# Nanobody mutations at the interface with elongation factor 1-beta

The target is elongation factor 1-beta.

Target sequence: MGEVAAVYKIMLDMEKKEHIKDILKEIGAREIQEEPIGFGITALKVIFILEDSSGNTEELEKKINKIEGINSVQVEGVSLV

Starting nanobody, numbered sequentially rather than by an antibody scheme: QVQLVESGGGLVQAGGSLRLSCAVSGRTFSTSAVGWFRQAPGKEREFVATILWNVGRALYADSVKGRFTISRDTAKNMVFLQMNSLKIEDTALYYCAVSTSRWIDMTNPEATYAYWGQGTQVTVSS

Here is the predicted structure of the unmutated complex.
């Protein structure tokens, strides 16, 4: 039974960064990394482990996009674990 | 050796549907994903959809979300692309492709896929 690691790049309002990180942990983020992108702006690189379950990817993106302060959510890739 | 044969292309009116098939032969344990790409005249080939073989999870380009559905039949080693609500801009040569990479790079998906079929033409008319 294979698991999938999904990696997202999240752009956000910097003043809400710590609150957003807390919500991402609550949603089930396995790892959250801060990624400096220049000019004092930080993106989040967020890793989720997805089990074999239909619909999880779209539902996850919807949950993330509902968090106040999220500017964009982009999937960077998926890895078979 | 992986070999890919696409079928199901054709001429269809806008708003119509087509179902593409991809027969994958020579598949090994290393196959991680099977995907669909398309290339319109004068444009670069672009990602359409992919399915992660072992788990059956699908990913879609934004331009086709809600209209296209990728699926697989593991017993027959086949992948399908159900295309509904077709638009003129969906006109393209559609390629089936296989990745053996552990990482499927969605920022540059084409580079992740090593084996390619010959393509099947989809033409959407007004």
């Amino acid at each position: 039974m294979g698991e999938v690691a999904a990696v997202y790049k999240i752009m956000l309002d910097m003043e809400k960064k710590e609150h957003i990180k807390d919500i991402l942990k609550e949603i089930g983020a396995r790892e959250i990394q801060e990624e400096p992108i220049g000019f004092g702006i930080t993106a989040l690189k967020v890793i989720f482990i997805l089990e074999d379950s239909s619909g999880n990817t779209e539902e996850l993106e919807k949950k993330i996009n509902k968090i106040e302060g999220i500017n964009s959510v982009q999937v960077e890739g998926v890895s078979l674990v | 050796q992986v070999q890919l044969v696409e079928s199901g292309g054709g001429l269809v009116q806008a708003g119509g549907s087509l179902r593409l098939s991809c027969a994958v032969s020579g598949r090994t344990f290393s196959t991680s994903a099977v995907g669909w790409f398309r290339q319109a005249p004068g444009k670069e080939r672009e990602f359409v959809a992919t399915i992660l073989w072992n788990v059956g999870r699908a990913l879609y380009a934004d331009s086709v979300k809600g209209r296209f559905t990728i699926s697989r039949d593991t017993a027959k080693n086949m992948v399908f692309l159900q295309m509904n609500s077709l638009k003129i801009e969906d006109t393209a040569l559609y390629y089936c492709a296989v990745s053996t990479s552990r990482w499927i790079d969605m920022t540059n998906p084409e580079a992740t896929y090593a084996y390619w079929g010959q393509g099947t033409q989809v033409t959407v008319s007004s």

All structures and binding effects described here are computational predictions, and none comes from an experiment.

## The CDR loops and the target's C-terminal strand

Trial 1 combines S32R+I104A+D105N in the binder and is far inferior to the starting design by the score. In that parent, CDR3 residue I104 packs against target V78 and shares a backbone hydrogen bond with it, while S32 and D105 only graze target L80 and E76, respectively. The mutant has no reliable predicted pose, and the loss cannot be assigned to one mutation.

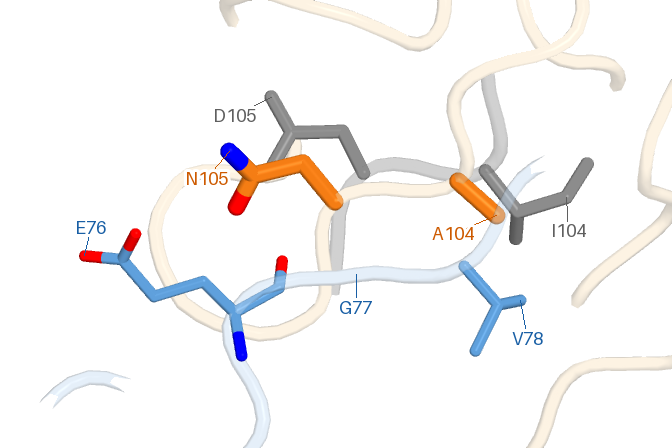
I104A and D105N near target E76, G77 and V78, with old side chains in gray, new ones in orange and target residues in blue. Each close-up shows one of several predicted models, with close polar atoms joined by dashes; the discussion ignores those that don't recur across predictions.

Trial 2, L52F+V55T+R102K, is predicted to diminish binding greatly. The parent's L52 and V55, both in CDR2, cover target V4, with L52 also reaching V78 and L80. In CDR3, the R102 backbone hydrogen-bonds to target S79 and L80. The model cannot place the mutant with confidence, so the three effects remain unresolved.

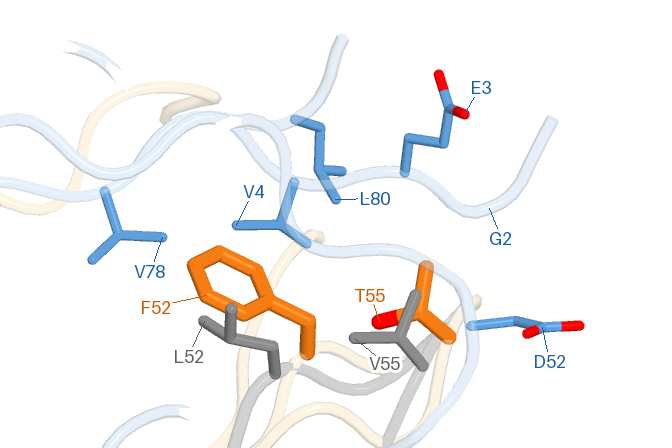
L52F and V55T beside target G2, V4, V78 and L80.

With M106L in trial 3, the modelled interaction gets weaker. This CDR3 residue keeps its backbone hydrogen bond to target E76 and its packing on V75 and E76, but leaves G77. Binder V55 also loses target G2 and V4, and W103 loses E76. Branched leucine may fit this parent's arrangement less easily than flexible methionine.

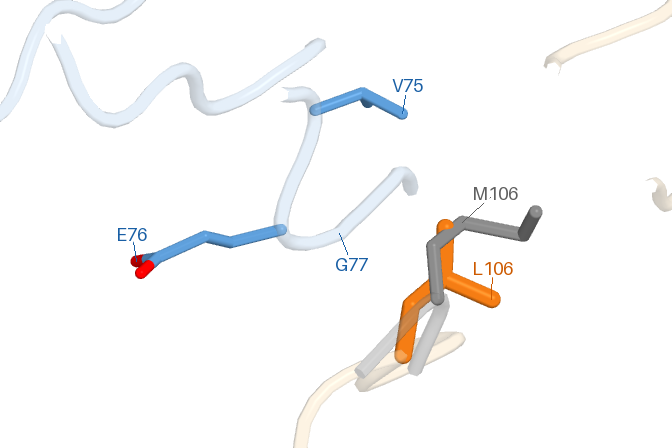
M106L against target V75, E76 and G77.

Trial 4 tests I104V, which is predicted to be harmful. Valine preserves both contacts with target V78, and binder V55 and R57 add packing on target L80 and V4, respectively. However, the backbone hydrogen bond between binder R102 and target L80 disappears, suggesting that even one missing methyl group can alter how CDR3 sits.

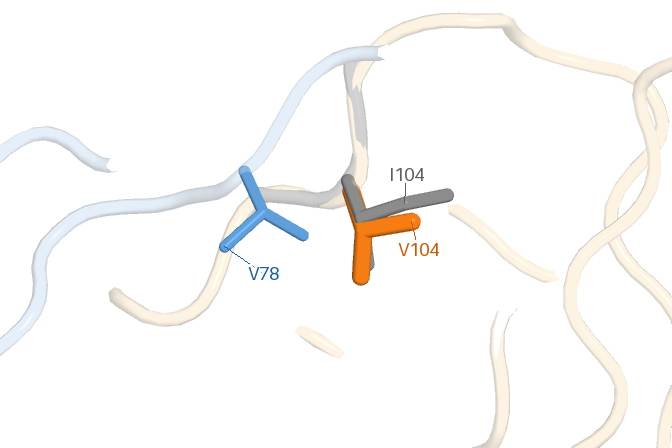
I104V next to target V78.

W103S, in trial 5, is inferior by the score. The tryptophan spreads over target V7 and the strand from E76 to S79, whereas serine reaches only S79. Its new hydrogen bond there, and added packing of binder R102 on target L80, apparently cannot replace the surface covered by the large ring.

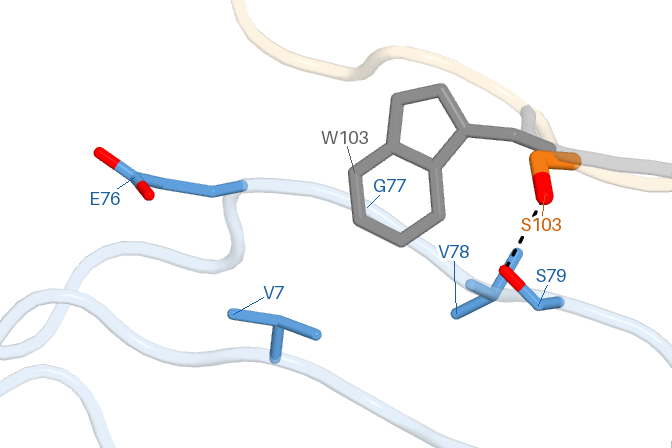
W103S over target V7, E76, G77, V78 and S79.

## The CDR2 tip and the edge of CDR3

Trial 6 introduces V55Y and leaves predicted binding about the same. Tyrosine retains the packing on target G2 and V4 and extends to L80, while binder R57 gains a hydrogen bond to the backbone of target G55. The site seems to have room for a ring without rewarding it, and V55 stays.

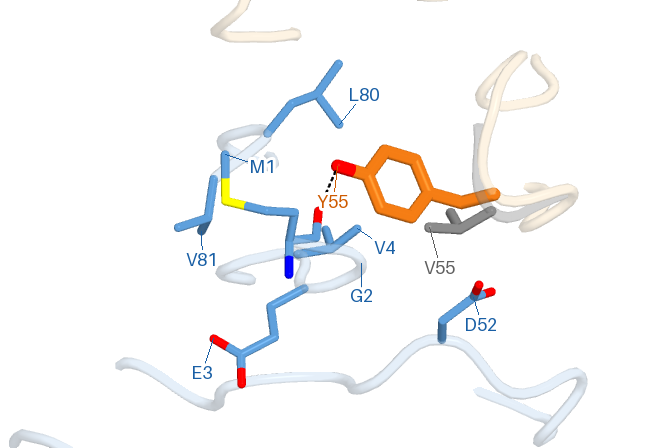
V55Y near target G2, V4 and L80.

In trial 7, R102Y is predicted to diminish binding. The backbone hydrogen bond to target L80 survives but the one to S79 does not, although binder R57 gains a bond to the backbone of target D52. Since the lost bond came from the binder's main chain, the bulky ring may act by shifting the loop.

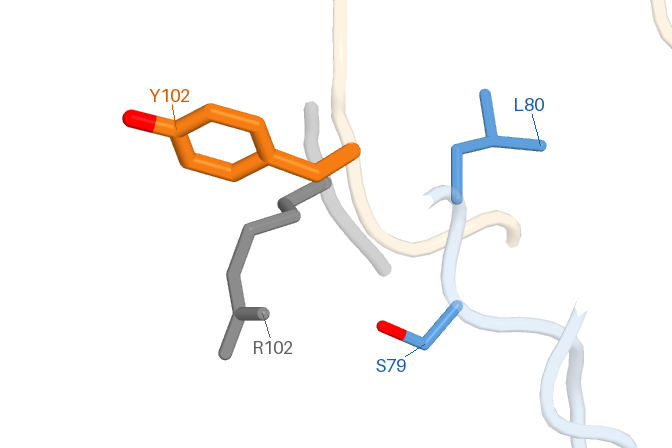
R102Y beside target S79 and L80.

V55I, in trial 8, is predicted to be harmless but offers no gain. Isoleucine still touches target G2 and V4 and adds a backbone hydrogen bond to S53. Binder S32 gains packing on target L80, while L59 and I104 lose theirs on V78. These changes may offset one another, and the starting design remains the parent.

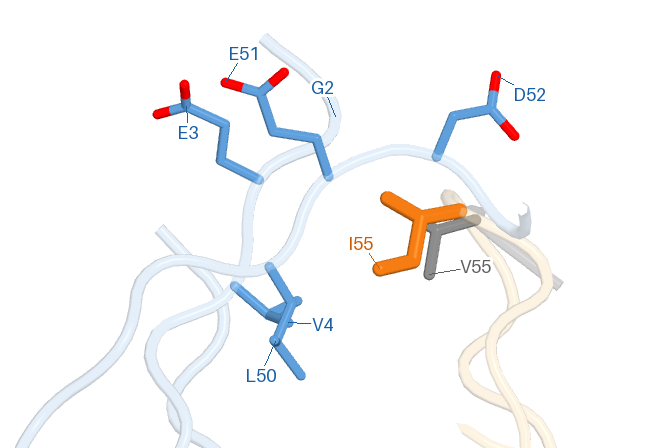
V55I near target G2, E3 and V4.

## The surface around target V78 and T57

Trial 9 combines T31I+L59Y+M106L, and the modelled interaction gets stronger, making this the new parent. Binder L59 touched only target V78, whereas tyrosine also covers V75 and helical T57. L106 keeps V75, G77 and the backbone bond to E76, but no longer packs on E76. Binder T107 adds a backbone bond to E76, and R57 gains packing on target S53.

Position 31, in CDR1, has no persistent contact before or after. Because M106L alone was unfavorable, the wider reach of Y59 is a plausible source of the gain, but this trial does not isolate it.

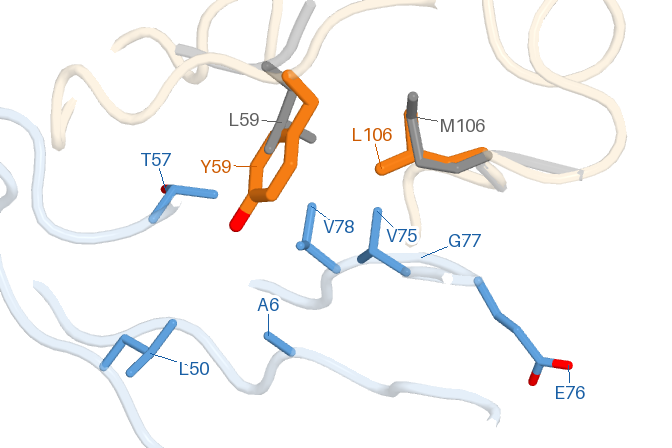
L59Y and M106L against target T57, V75, E76, G77 and V78.

Trial 10, I104Y, is predicted to be very harmful. Isoleucine supplied packing and a backbone hydrogen bond at target V78, and with tyrosine no dependable pose emerges. Together with the valine result, this suggests a position sensitive to side-chain size and shape, where a ring may disrupt the backbone pairing.

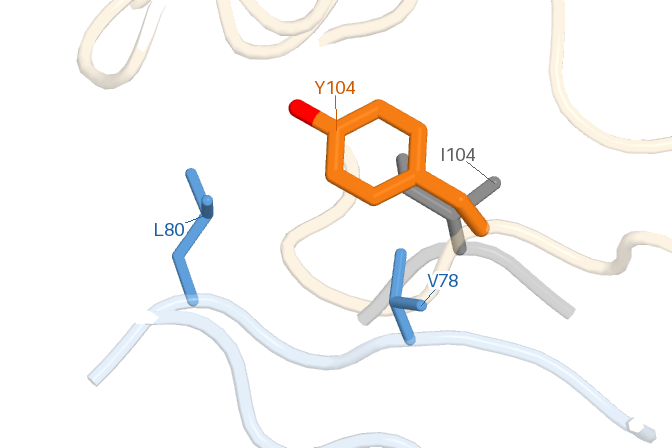
I104Y beside target V78 and L80.

L52I, in trial 11, is superior by the score and is carried forward. Leucine packed on target V4 and V78 in the parent, while isoleucine keeps only V78. Binder V55 gains target E3, and I104 loses its packing on V78. These contacts do not explain the improvement, though earlier branching of the side chain might suit the shape of CDR2.

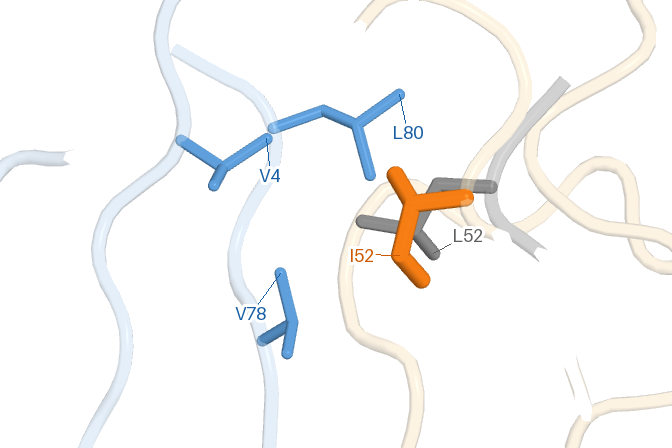
L52I near target V4, V78 and L80.

Trial 12 makes the binder mutation R57I, which is predicted to boost binding and joins the parent. Arginine packed on target L50 and hydrogen-bonded to the backbone of E51. Isoleucine gives up that bond, keeps L50 and adds target T57. A compact nonpolar side chain probably suits the leucine and the threonine methyl group, and it costs less to shield from water than a charged one.

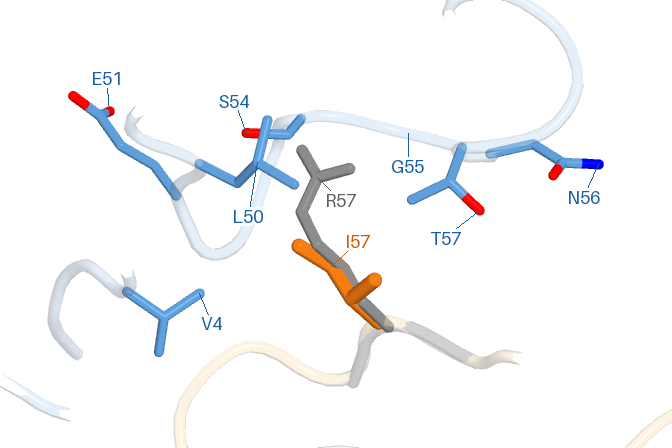
Binder R57I near target L50, E51 and T57.

## CDR3 along the target backbone

With R102A in trial 13, the modelled interaction is essentially unchanged, and R102 is retained. In this parent, the arginine side chain hydrogen-bonds to the backbone of target L80 and V81. Alanine loses both bonds but keeps the main-chain bond to L80. The arginine therefore appears dispensable here, and the earlier cost of tyrosine may reflect the ring more than the missing charge.

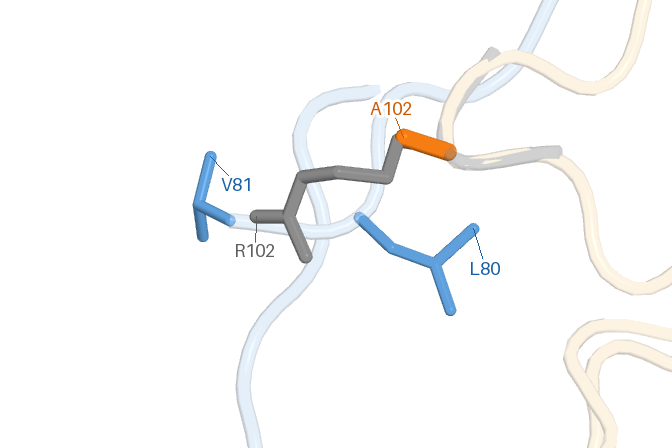
R102A beside target L80 and V81.

Trial 14, L106P, is far inferior by the score. Proline still touches target V75 but loses G77 and the backbone hydrogen bond to E76. Binder T107 loses both its bond and its packing at E76, and target L80 exchanges contact with binder S32 for I104. Proline has no amide hydrogen to donate and restricts the main chain, which probably breaks this stretch of backbone pairing.

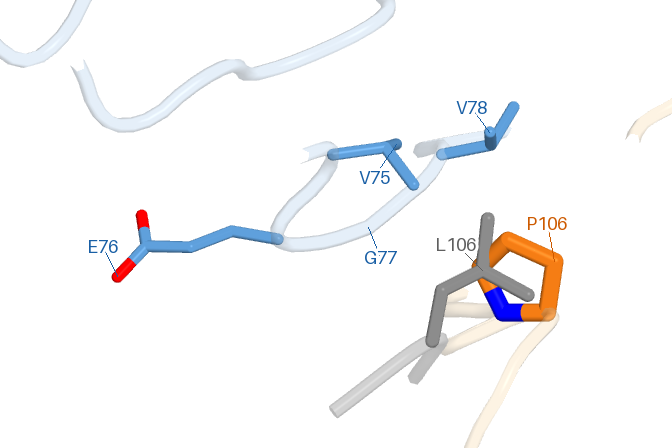
L106P against target V75, E76, G77 and V78.

## CDR2 across the target's helix and strands

Y59M, in trial 15, makes the modelled interaction much weaker. In the current parent, Y59 hydrogen-bonds to target Y8 as well as packing on T57, V75 and V78. Methionine preserves that packing but not the bond. Binder S32 also loses target L80, and V55 loses E3 and E51. The rigid ring and its hydroxyl may help position the surrounding loops.

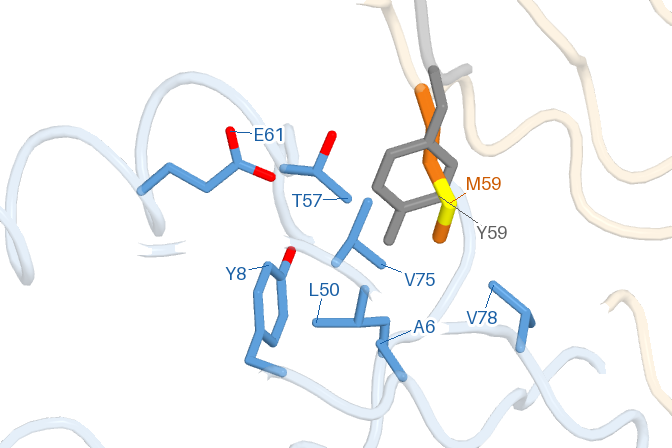
Y59M among target Y8, T57, V75 and V78.

Trial 16 tests Y59R, which is predicted to diminish binding. Arginine hydrogen-bonds to target T57, forms a salt bridge with E61 and keeps V75, but loses Y8 and V78. Elsewhere, binder N54, K65 and T107 gain contacts with target E3, E58 and Q74, respectively. Meanwhile, binder I52 leaves V78, and I57 and A58 leave target T57. The added polar contacts seem a poor exchange for a well-packed CDR2.

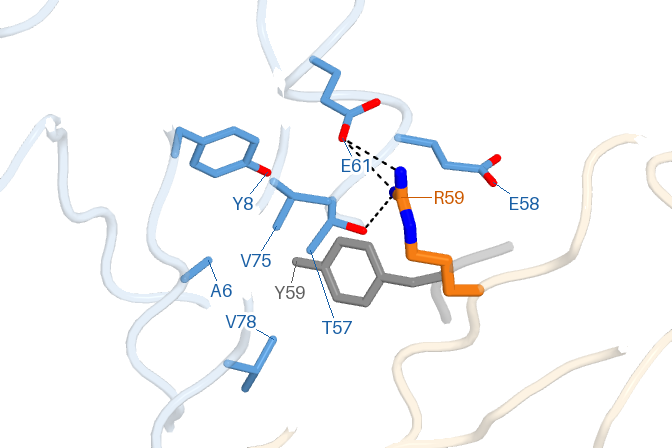
Y59R near target Y8, T57, E61, V75 and V78.

In trial 17, V55L+I57M+D105L is predicted to be severely harmful. The parent's V55 rests on target E3, V4 and E51, its I57 on target L50 and T57, and its D105 only brushes E76. No trustworthy pose is obtained for the mutant. Both CDR2 mutations remove branching next to the backbone and the third removes a charge, but their effects cannot be separated.

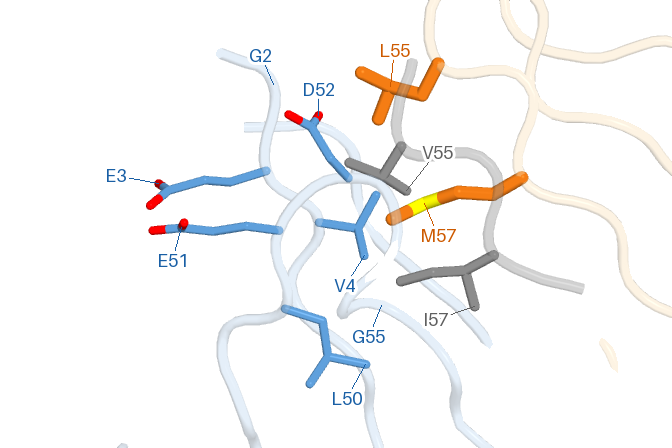
Binder V55L and I57M near target E3, V4, L50 and E51.

Y59N, in trial 18, is inferior by the score. Asparagine hydrogen-bonds to target T57 but gives up the bond to Y8 and all of tyrosine's packing. Binder T107 also loses its backbone bond to target E76. A short polar side chain appears unable to cover this largely nonpolar patch.

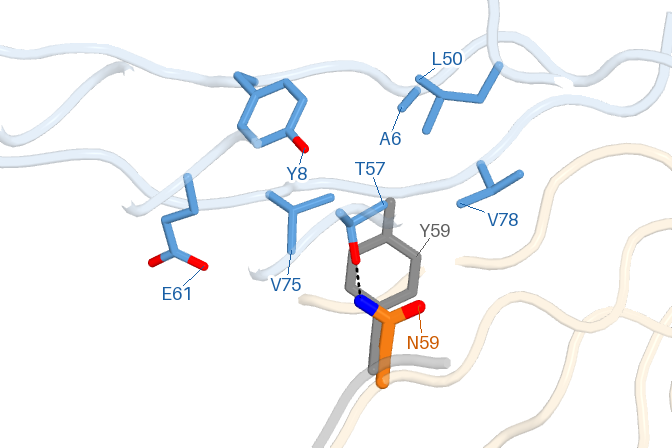
Y59N near target Y8, T57, V75 and V78.

Trial 19 restores the starting residue with Y59L, and the modelled interaction gets weaker. Leucine packs on target T57, V75 and V78 but cannot hydrogen-bond to Y8. Binder V55 loses target E3 and V4, and L80 contacts binder I52 and I104 in place of S32. This reversal supports a contribution from tyrosine itself. All four replacements lose the Y8 bond, although the contacts do not explain why methionine fares worst.

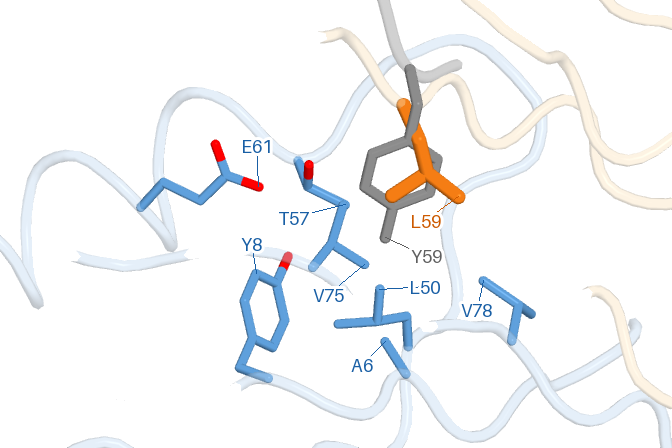
Y59L among target Y8, T57, V75 and V78.

## What the target favors

The best design is the parent established in trial 12, carrying T31I+L52I+R57I+L59Y+M106L. It is far superior to the starting design by the score, and its interface is predicted with confidence.

Final nanobody sequence: QVQLVESGGGLVQAGGSLRLSCAVSGRTFSISAVGWFRQAPGKEREFVATIIWNVGIAYYADSVKGRFTISRDTAKNMVFLQMNSLKIEDTALYYCAVSTSRWIDLTNPEATYAYWGQGTQVTVSS

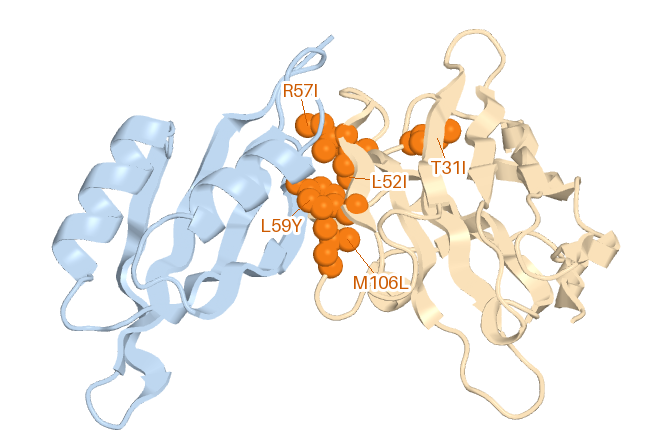
The whole final complex, with the target in pale blue, the binder in pale orange and side chains that differ from the start as orange spheres.

The predictions favor a CDR3 that pairs with the target's C-terminal strand through backbone hydrogen bonds: binder 102 with target L80, 104 with V78, and 106 and 107 with E76. Position 103 favors a broad side chain, with tryptophan covering target V7 and E76 to S79. Position 104 prefers isoleucine to valine or tyrosine, even though its side chain makes no steady contact in the final model. Position 106 carries a nonpolar residue against target V75 and G77, and should avoid proline. Leucine is not shown to improve on methionine there, nor is T31I shown to help.

In CDR2, the predictions favor isoleucine at binder 52 against target V78, and at binder 57 against target L50 and T57. Tyrosine is preferred at 59, where it combines packing on target T57, V75 and V78 with a hydrogen bond to Y8. Position 55 is more permissive, accepting tyrosine or isoleucine in the starting design, and position 102 tolerates alanine in the final one.

The changes to avoid, according to these predictions, are those that disturb the CDR3 backbone pairing, put tyrosine at 102 or 104, or trade the aromatic side chains at 59 and 103 for polar contacts that cover less of the target.